# Fitting a helical minibinder to an H-type lectin domain

A loop phenylalanine marks the binding site on this H-type lectin domain-containing protein from Anaerotignum. Beside it run strands carrying both hydrophobic and acidic side chains.

Target sequence: MKPNADCTVFNRIYDPVNRKYNWQAKTINGVFWQGGTGAKVGKSGMREDNETIIFIPFSSVEQLTLLPEDKIIRGISNATSPDGLKGVLTVMAVDTFDFGSPDMQHWEVVAK

Starting 74-residue minibinder: MDLYRRIFADRRARRKFFSGVYSLLYEIENEEDLERLISFLREVYEDLEDRRDKAIFKFNYGLFLEEYEARKRR

Predicted complex (target, then binder):
């Protein structure tokens, strides 16, 4: 399978000097971006769920330190902060699939 | 196939399912039994209705198939 996207993640980092949270940006080449995948059909004609699933192969990044409330966007960005960017998603959950051969190992990120 | 829909809607159950499937790739020695496993997984995929569940299944099933094919070429 071939990746269909790249992404940029923003980790929230506490700055003790200024007593505020800052962001640390990292770009990741080669991810699988699955937007708009949680739709369910009900009697009310429910609209598509806005949850996004991102699969990040272990080979695409040496170390992923992504936690709930961190941010992620599709594509490569030079921004140092998610503030004011369009398409910013908030990480809801991260699961590590560290079983199978190295080529099978990945993270599953849920964001919305 | 109602059980499988419930399993694949639950993140933790889904993860455990694929953990087991991935391990079976290395534990099953009989090629015919591996082909039966592959056929079963395809049937589960075809039975899923939720687009998110299908997308997640498709990704993990695709990884399984790639590893299976790579193993055959060794």
């Amino acid at each position: 399978m071939k990746p269909n996207a790249d992404c940029t993640v923003f980790n929230r980092i506490y700055d003790p000097v200024n007593r505020k949270y800052n962001w640390q940006a990292k770009t990741i080449n080669g991810v699988f971006w699955q937007g708009g995948t949680g739709a369910k059909v009900g009697k009310s004609g429910m609209r598509e769920d806005n949850e996004t699933i991102i699969f990040i192969p272990f080979s695409s990044v040496e170390q992923l330190t992504l936690l709930p409330e961190d941010k992620i966007i599709r594509g490569i960005s030079n921004a140092t902060s998610p503030d004011g960017l369009k398409g910013v998603l908030t990480v809801m959950a991260v699961d590590t699939f560290d079983f199978g051969s190295p080529d099978m190992q990945h993270w599953e990120v849920v964001a919305k | 196939m109602d059980l499988y829909r419930r399993i694949f809607a639950d993140r933790r159950a889904r993860r455990k399912f694929f953990s087991g499937v991935y391990s079976l790739l290395y534990e099953i020695e009989n090629e015919e039994d591996l082909e039966r496993l592959i056929s079963f997984l395809r049937e589960v995929y075809e039975d899923l209705e939720d687009r998110r569940d299908k997308a997640i299944f498709k990704f993990n099933y695709g990884l399984f198939l790639e590893e299976y094919e790579a193993r055959k070429r060794r």

Every structure and change in binding described here is a computational prediction, with no measurement behind it.

Initially, the binder's second helix covers that phenylalanine, target Phe99, and pairs arginines with target Asp95, Asp98 and Glu108. Its fourth helix lies across target Met1, Phe32, Ile53, Phe55, Met104 and His106. Each trial modifies, and is compared with, the best design so far, called the working design.

## Trial 1: R14H/F18I/E67I

R14H/F18I/E67I is predicted to be strongly deleterious. Binder Arg14 originally forms a salt bridge with target Glu108, Phe18 grazes target Phe99, and Glu67 hydrogen-bonds to target Ser101 while resting against Met104. The variant cannot be placed reliably, so its contacts are unknown.

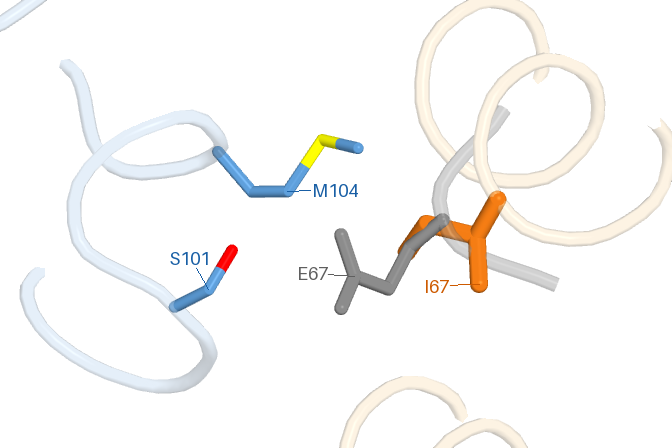
E67I beside target Ser101 and Met104, with the old side chain gray, the new one orange and target residues blue. These views use one predicted model apiece and draw its polar contacts as dashes; the discussion ignores those that don't recur across predictions.

## Trial 2: R14K/R15K/S19K

R14K/R15K/S19K is far superior by the score and becomes the working design. Binder Lys14 keeps the salt bridge to target Glu108, and Lys19, like the serine, touches target Phe99. Binder Lys15 retains a hydrogen bond to the target Thr96 backbone but trades Asp98 and Phe99 for packing against Asp95 and Phe97. A longer side chain at 19 may cover the target ring better, though no mutation is isolated.

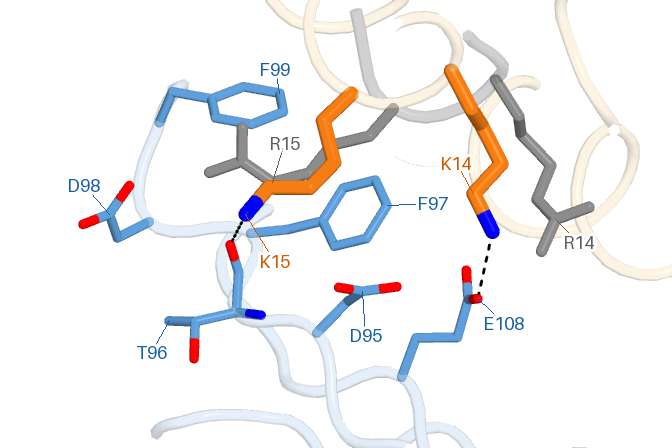
R15K and R14K with target Asp95, Thr96, Phe97, Asp98, Phe99 and Glu108.

## Trial 3: R11K/F18H

With R11K/F18H, the design is much less likely to bind, by the model. Binder Arg11 normally pairs with target Asp95, and Phe18 now rests on target Phe99. No dependable arrangement emerges for the variant. Lysine preserves charge but lacks arginine's reach, and histidine is more polar than phenylalanine; either could matter.

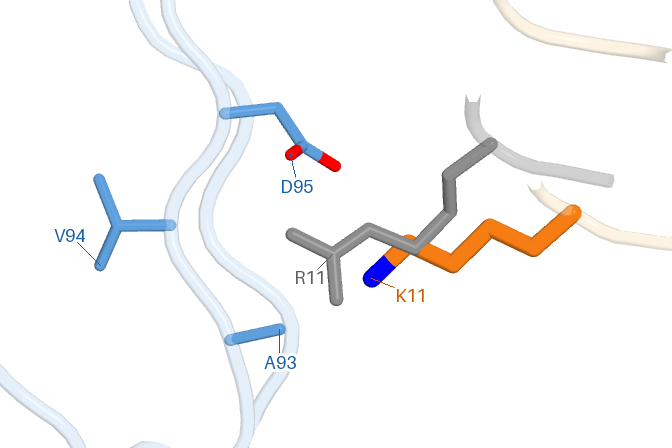
R11K near target Ala93, Val94 and Asp95.

## Trial 4: Y22Q/R52N

Y22Q/R52N is markedly inferior by the score. Binder Gln22 keeps the tyrosine's contacts with target Phe99, Gly100 and Met104, adding a hydrogen bond to the Gly100 backbone. Binder Asn52 escapes a like charge, target Arg47, but exchanges salt bridges to Asp49 and Glu51 for a hydrogen bond to Glu51. The new bonds may not repay the lost charge pairing and aromatic surface.

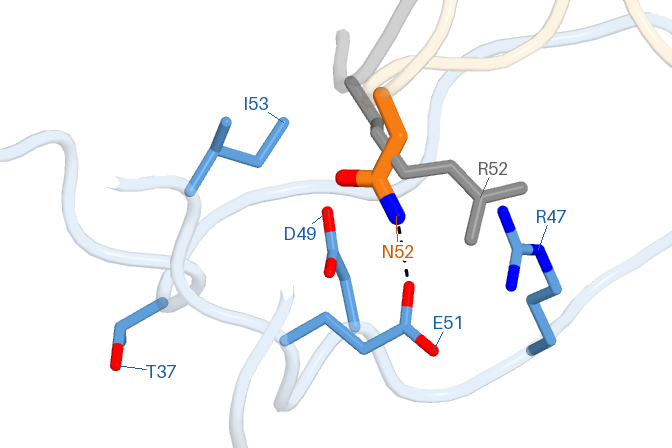
R52N among target Arg47, Asp49, Glu51 and Ile53.

## Trial 5: F18L/N60E

The prediction for F18L/N60E is strongly deleterious. Binder Leu18 still meets target Phe99. Where binder Asn60 only skims target Phe97 and His106, Glu60 hydrogen-bonds to that histidine but brings negative charge close to target Glu108. Repulsion is a plausible cost, and binder Leu63 also loses touch with target Met1.

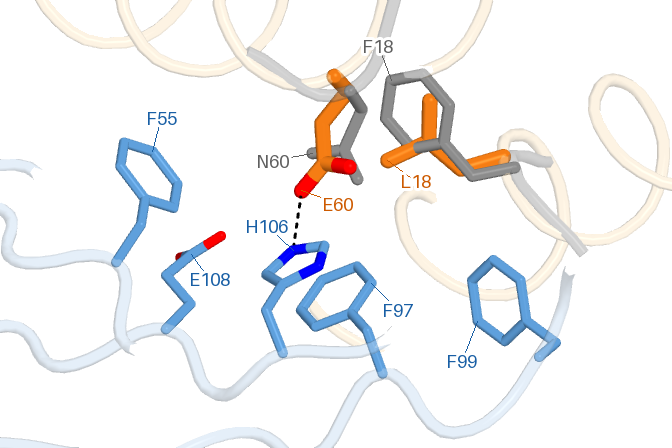
N60E and F18L with target Phe97, Phe99, His106 and Glu108.

## Trial 6: R52F/G62Y/E67L

R52F/G62Y/E67L makes binding far less likely, by the model, and yields no trustworthy complex. The hydrophobic replacements cannot reproduce binder Arg52's salt bridges to target Asp49 and Glu51, or binder Glu67's hydrogen bond to target Ser101. Tyrosine also adds bulk where binder Gly62 just reaches target Met1.

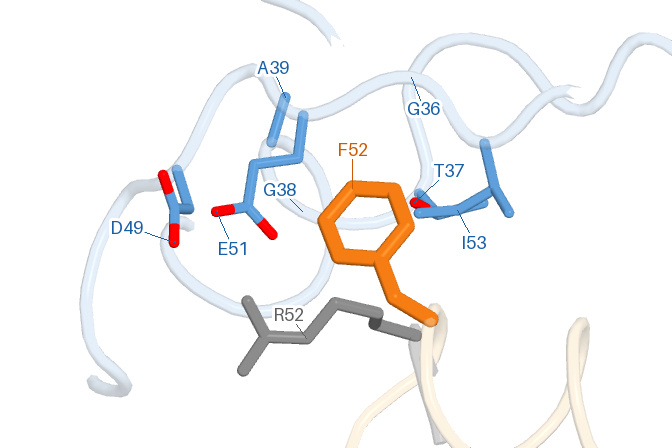
R52F laid onto the earlier design's pose, near target Asp49, Glu51 and Ile53.

## Trial 7: Y26F/N60K/L63I

By the score, Y26F/N60K/L63I is far inferior. Beforehand, binder Tyr26 brushes target Ser101, Asn60 brushes target Phe97 and His106, and Leu63 nestles against target Met1 and Met104. The variant's placement is uncertain, and these contacts do not explain so large a drop.

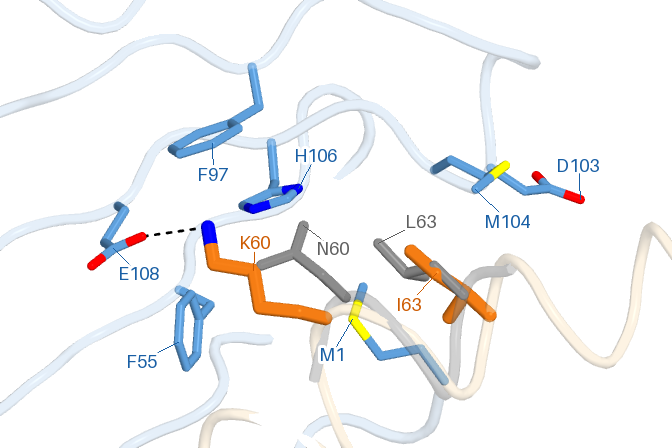
N60K and L63I with target Met1, Phe97, Met104, His106 and Glu108.

## Trial 8: Y22M/E67K

Y22M/E67K is predicted to be deleterious. Binder Met22 holds on to target Phe99 and Met104 but loses Gly100. Binder Lys67 preserves the glutamate's contacts with target Ser101 and Met104 and adds a salt bridge to Asp103. Losing the ring at 22 may outweigh that addition, although the charge reversal could carry its own cost.

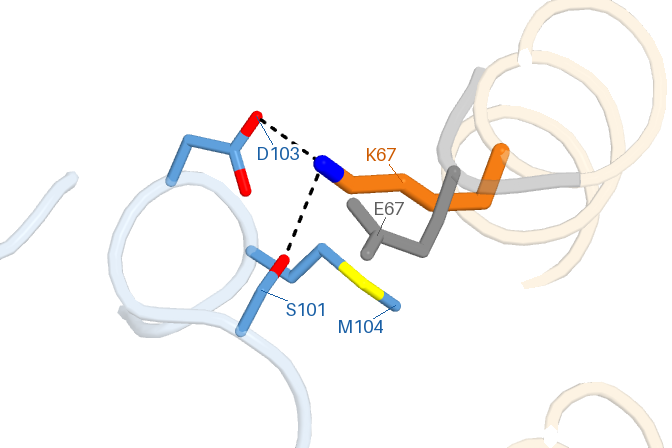
E67K beside target Ser101, Asp103 and Met104.

## Trial 9: F59Y/E66D

The F59Y/E66D variant is more likely to bind, by the model, and is carried forward. Binder Tyr59 occupies the phenylalanine's place among target Met1, Phe32, Phe55 and His106. The shorter binder Asp66 keeps a hydrogen bond to the target Met1 backbone while giving up packing there. Elsewhere, binder Lys15 gains a salt bridge to target Asp95 and contact with Phe99. The local contacts offer no clear explanation, so the benefit may be indirect.

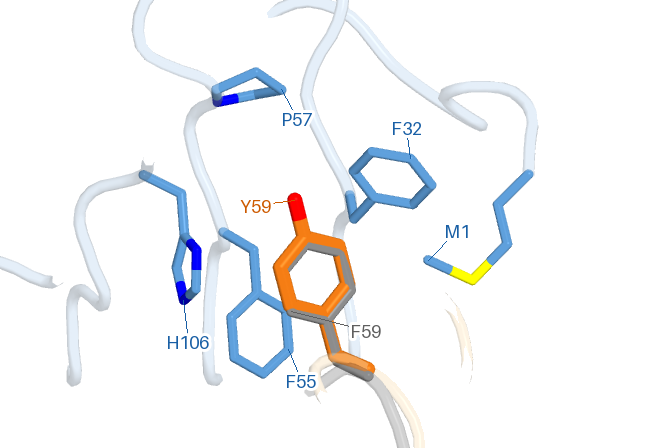
F59Y among target Met1, Phe32, Phe55, Pro57 and His106.

## Trial 10: R51N/I56Y/Y59N

R51N/I56Y/Y59N comes out greatly inferior by the score. In the working design, binder Arg51 hydrogen-bonds to the target Gly36 backbone, Ile56 lies against target Ile53, Phe55 and Glu108, and Tyr59 covers the target's aromatic patch. The variant has no credible pose. Adding bulk at 56 while removing the ring at 59 plausibly spoils the fourth helix's fit.

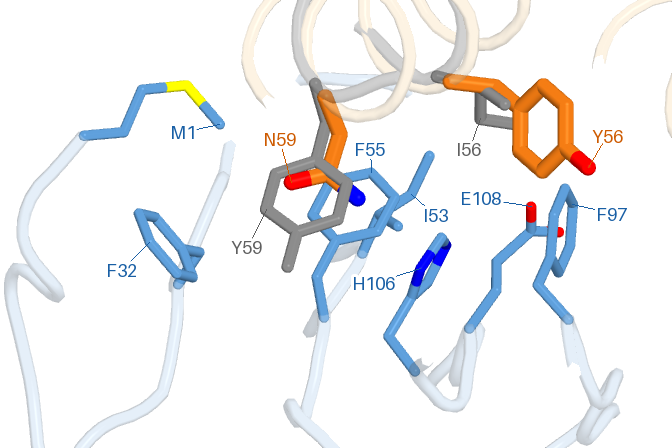
I56Y and Y59N laid onto the earlier design's pose, with target Phe32, Ile53, Phe55 and His106.

## Trial 11: K15W/A55F

K15W/A55F is predicted to be highly deleterious. Binder Trp15 maintains contact with target Thr96, Phe97 and Phe99 but forfeits the Asp95 salt bridge. At binder position 55, where alanine scarcely reaches the surface, phenylalanine meets target Met1, Phe32, Gln34, Ile53 and Phe55. However, binder Ile56, Asn60 and Leu63 each lose some packing, suggesting that the added bulk unsettles their helix.

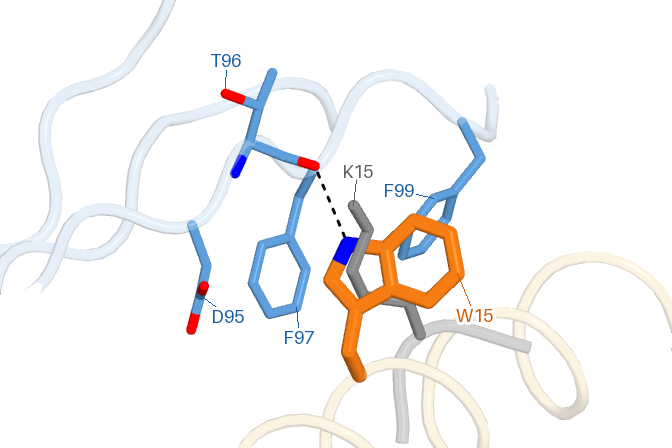
K15W with target Asp95, Thr96, Phe97 and Phe99.

## Trial 12: R11L/R52D

R11L/R52D leaves the design far less likely to bind, by the model, with no reliable placement. It removes the charges that pair binder Arg11 with target Asp95 and binder Arg52 with target Glu51. The new aspartate may also be repelled by that glutamate.

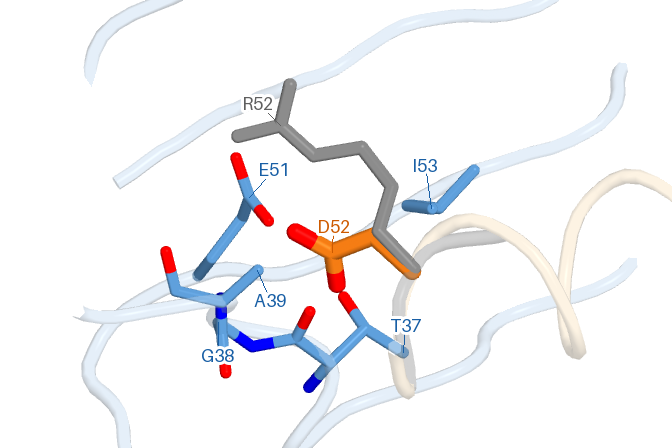
R52D laid onto the earlier design's pose, near target Thr37, Glu51 and Ile53.

## Trial 13: Y22F/A55I

Y22F/A55I is predicted to be beneficial and joins the working design. Binder Phe22 keeps the tyrosine's packing against target Phe99 and Met104 and restores contact with Gly100. Binder Ile55 settles against target Gln34, Ile53 and Phe55, which alanine only approaches. Both mutations put nonpolar surface against largely nonpolar partners, and either may supply the gain.

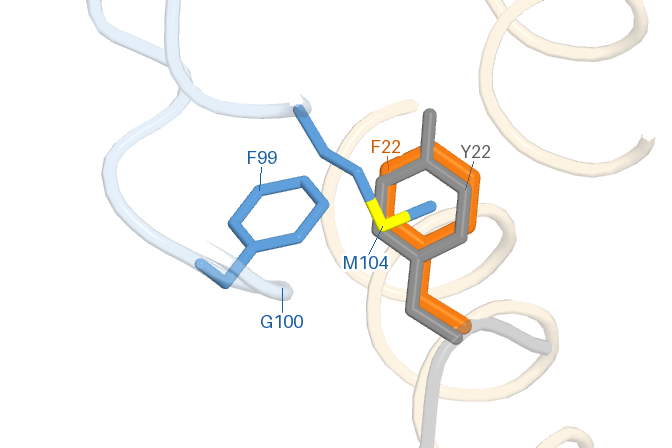
Y22F against target Phe99, Gly100 and Met104.

## Trial 14: K14F/K19L/I55T

K14F/K19L/I55T is sharply inferior by the score, and its position on the target is unresolved. Phenylalanine cannot replace binder Lys14's salt bridge to target Glu108, and leucine reshapes the side chain facing target Phe99. Threonine offers less hydrophobic surface than binder Ile55 presents to target Ile53 and Phe55. Any of these could contribute.

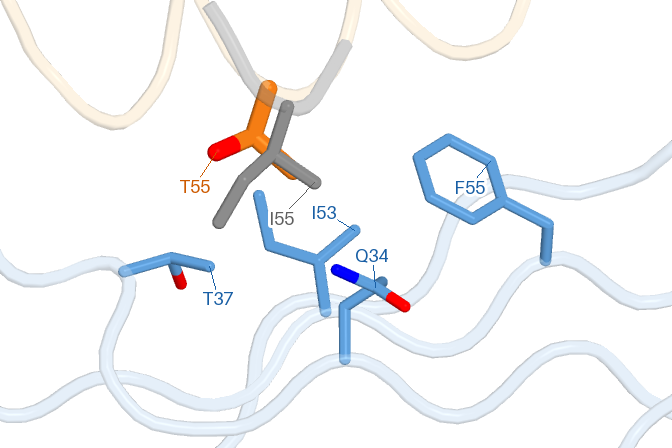
I55T near target Gln34, Thr37, Ile53 and Phe55.

## Trial 15: K14N/I56M/E67L

The model finds K14N/I56M/E67L much less likely to bind and cannot place it with confidence. The binder again loses the lysine that pairs with target Glu108 and the glutamate that bonds to target Ser101. These polar losses may be responsible, but flexible methionine also replaces binder Ile56, which sits against target Phe55 and Glu108.

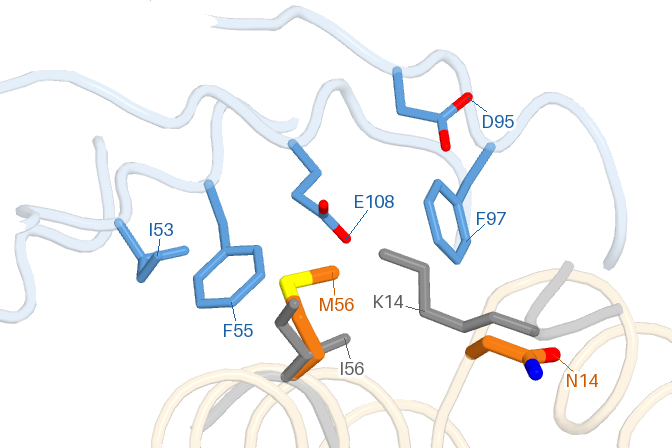
I56M and K14N laid onto the earlier design's pose, with target Phe55, Asp95 and Glu108.

## Trial 16: R11K/F22Y

R11K/F22Y is predicted to be severely deleterious. The binder shifts, and neither new residue finds a stable partner. Position 11 leaves target Asp95, position 22 leaves target Phe99, Gly100 and Met104, and binder Ile56 separates from target Phe55. Because earlier working designs accommodate Tyr22, suspicion falls on R11K, which also appears in trial 3 but is never tested alone.

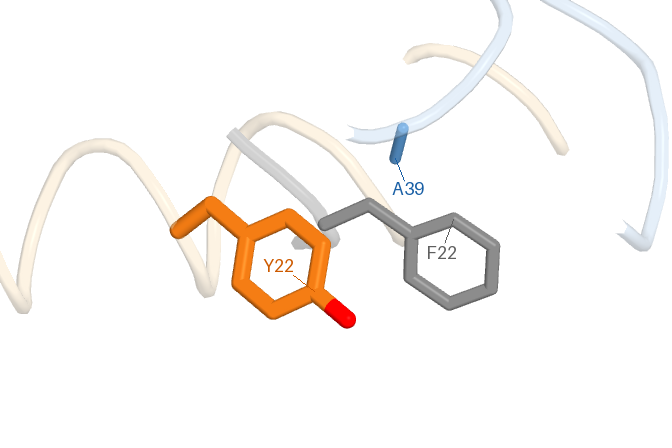
F22Y near target Ala39, with the old binder laid onto the new pose.

## Trial 17: F22H/E67R

By the score, F22H/E67R is much inferior. Binder His22 still touches target Phe99 and Met104 but not Gly100. Binder Arg67 stays against target Met104 without the hydrogen bond to Ser101, which now bonds to binder Tyr26. Both the more polar ring and the charge reversal may suit this loop poorly.

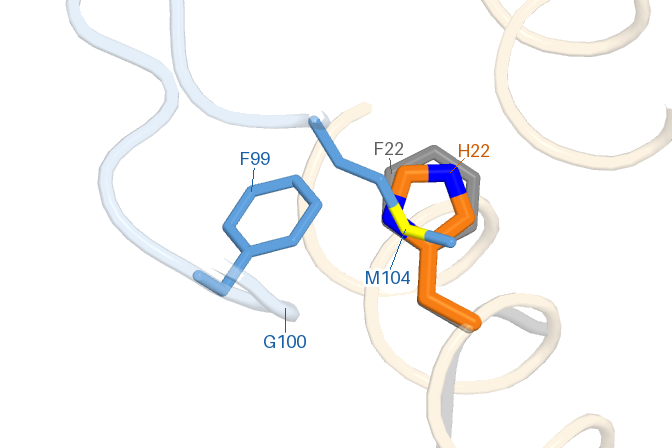
F22H beside target Phe99, Gly100 and Met104.

## Trial 18: D66G/E67I

D66G/E67I is expected to be strongly deleterious. Binder Gly66 loses the hydrogen bond to the target Met1 backbone, while Ile67 retains packing against target Met104 but loses the Ser101 bond. Binder Tyr26 picks up contacts with target Ser101 and Met104, apparently without compensating. Glycine may also destabilize the helix.

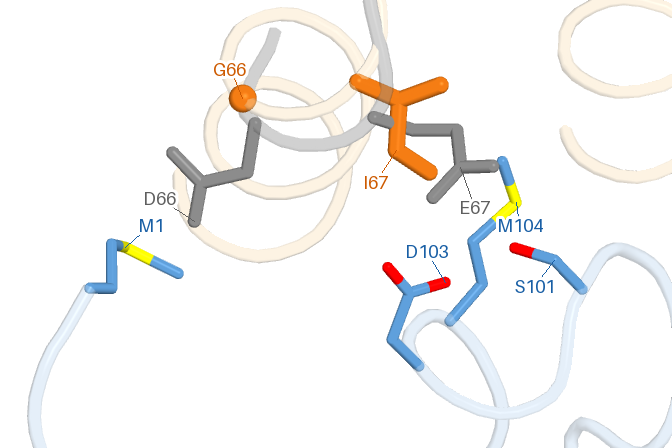
E67I and D66G with target Met1, Ser101, Asp103 and Met104.

## R14K/R15K/S19K/Y22F/A55I/F59Y/E66D

The best design overall is that of trial 13, which also carries the mutations of trials 2 and 9. It is far superior to the start by the score, and its interface is predicted with confidence.

Final sequence: MDLYRRIFADRRAKKKFFKGVFSLLYEIENEEDLERLISFLREVYEDLEDRRDKIIFKYNYGLFLDEYEARKRR

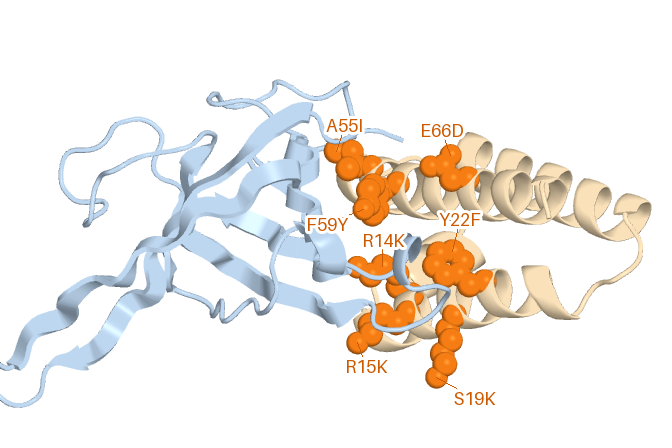
The whole final complex, with the target pale blue, the binder pale orange and side chains that differ from the start as orange spheres.

## What this target wants

The predictions favor hydrophobic packing bordered by specific polar contacts. Since mutations always come in groups, preferences at single positions remain inferences.

Facing the target's acids, they favor positive binder residues: Arg11 and Lys15 for target Asp95, Lys14 for target Glu108, and Arg52 for target Glu51. Charge alone may not suffice, as lysine is accommodated at 14 and 15 but accompanies large predicted losses at 11.

Around target Phe99, the favored binder residues are Phe18, Lys19 and Phe22. Over the patch around target Phe55, they are branched Ile55 and Ile56 and aromatic Tyr59, with Leu63 against target Met1 and Met104. At the edge, binder Asp66 and Glu67 supply hydrogen bonds to the target's Met1 backbone and Ser101.

The predictions argue against removing the binder's salt bridges, putting polar residues at 18 or 55, or giving up the benzene ring at 22 or 59. They also disfavor variants with either charge at 60, a hydrophobic or basic residue at 67, or large aromatics at both 15 and 55, even where those side chains add contacts.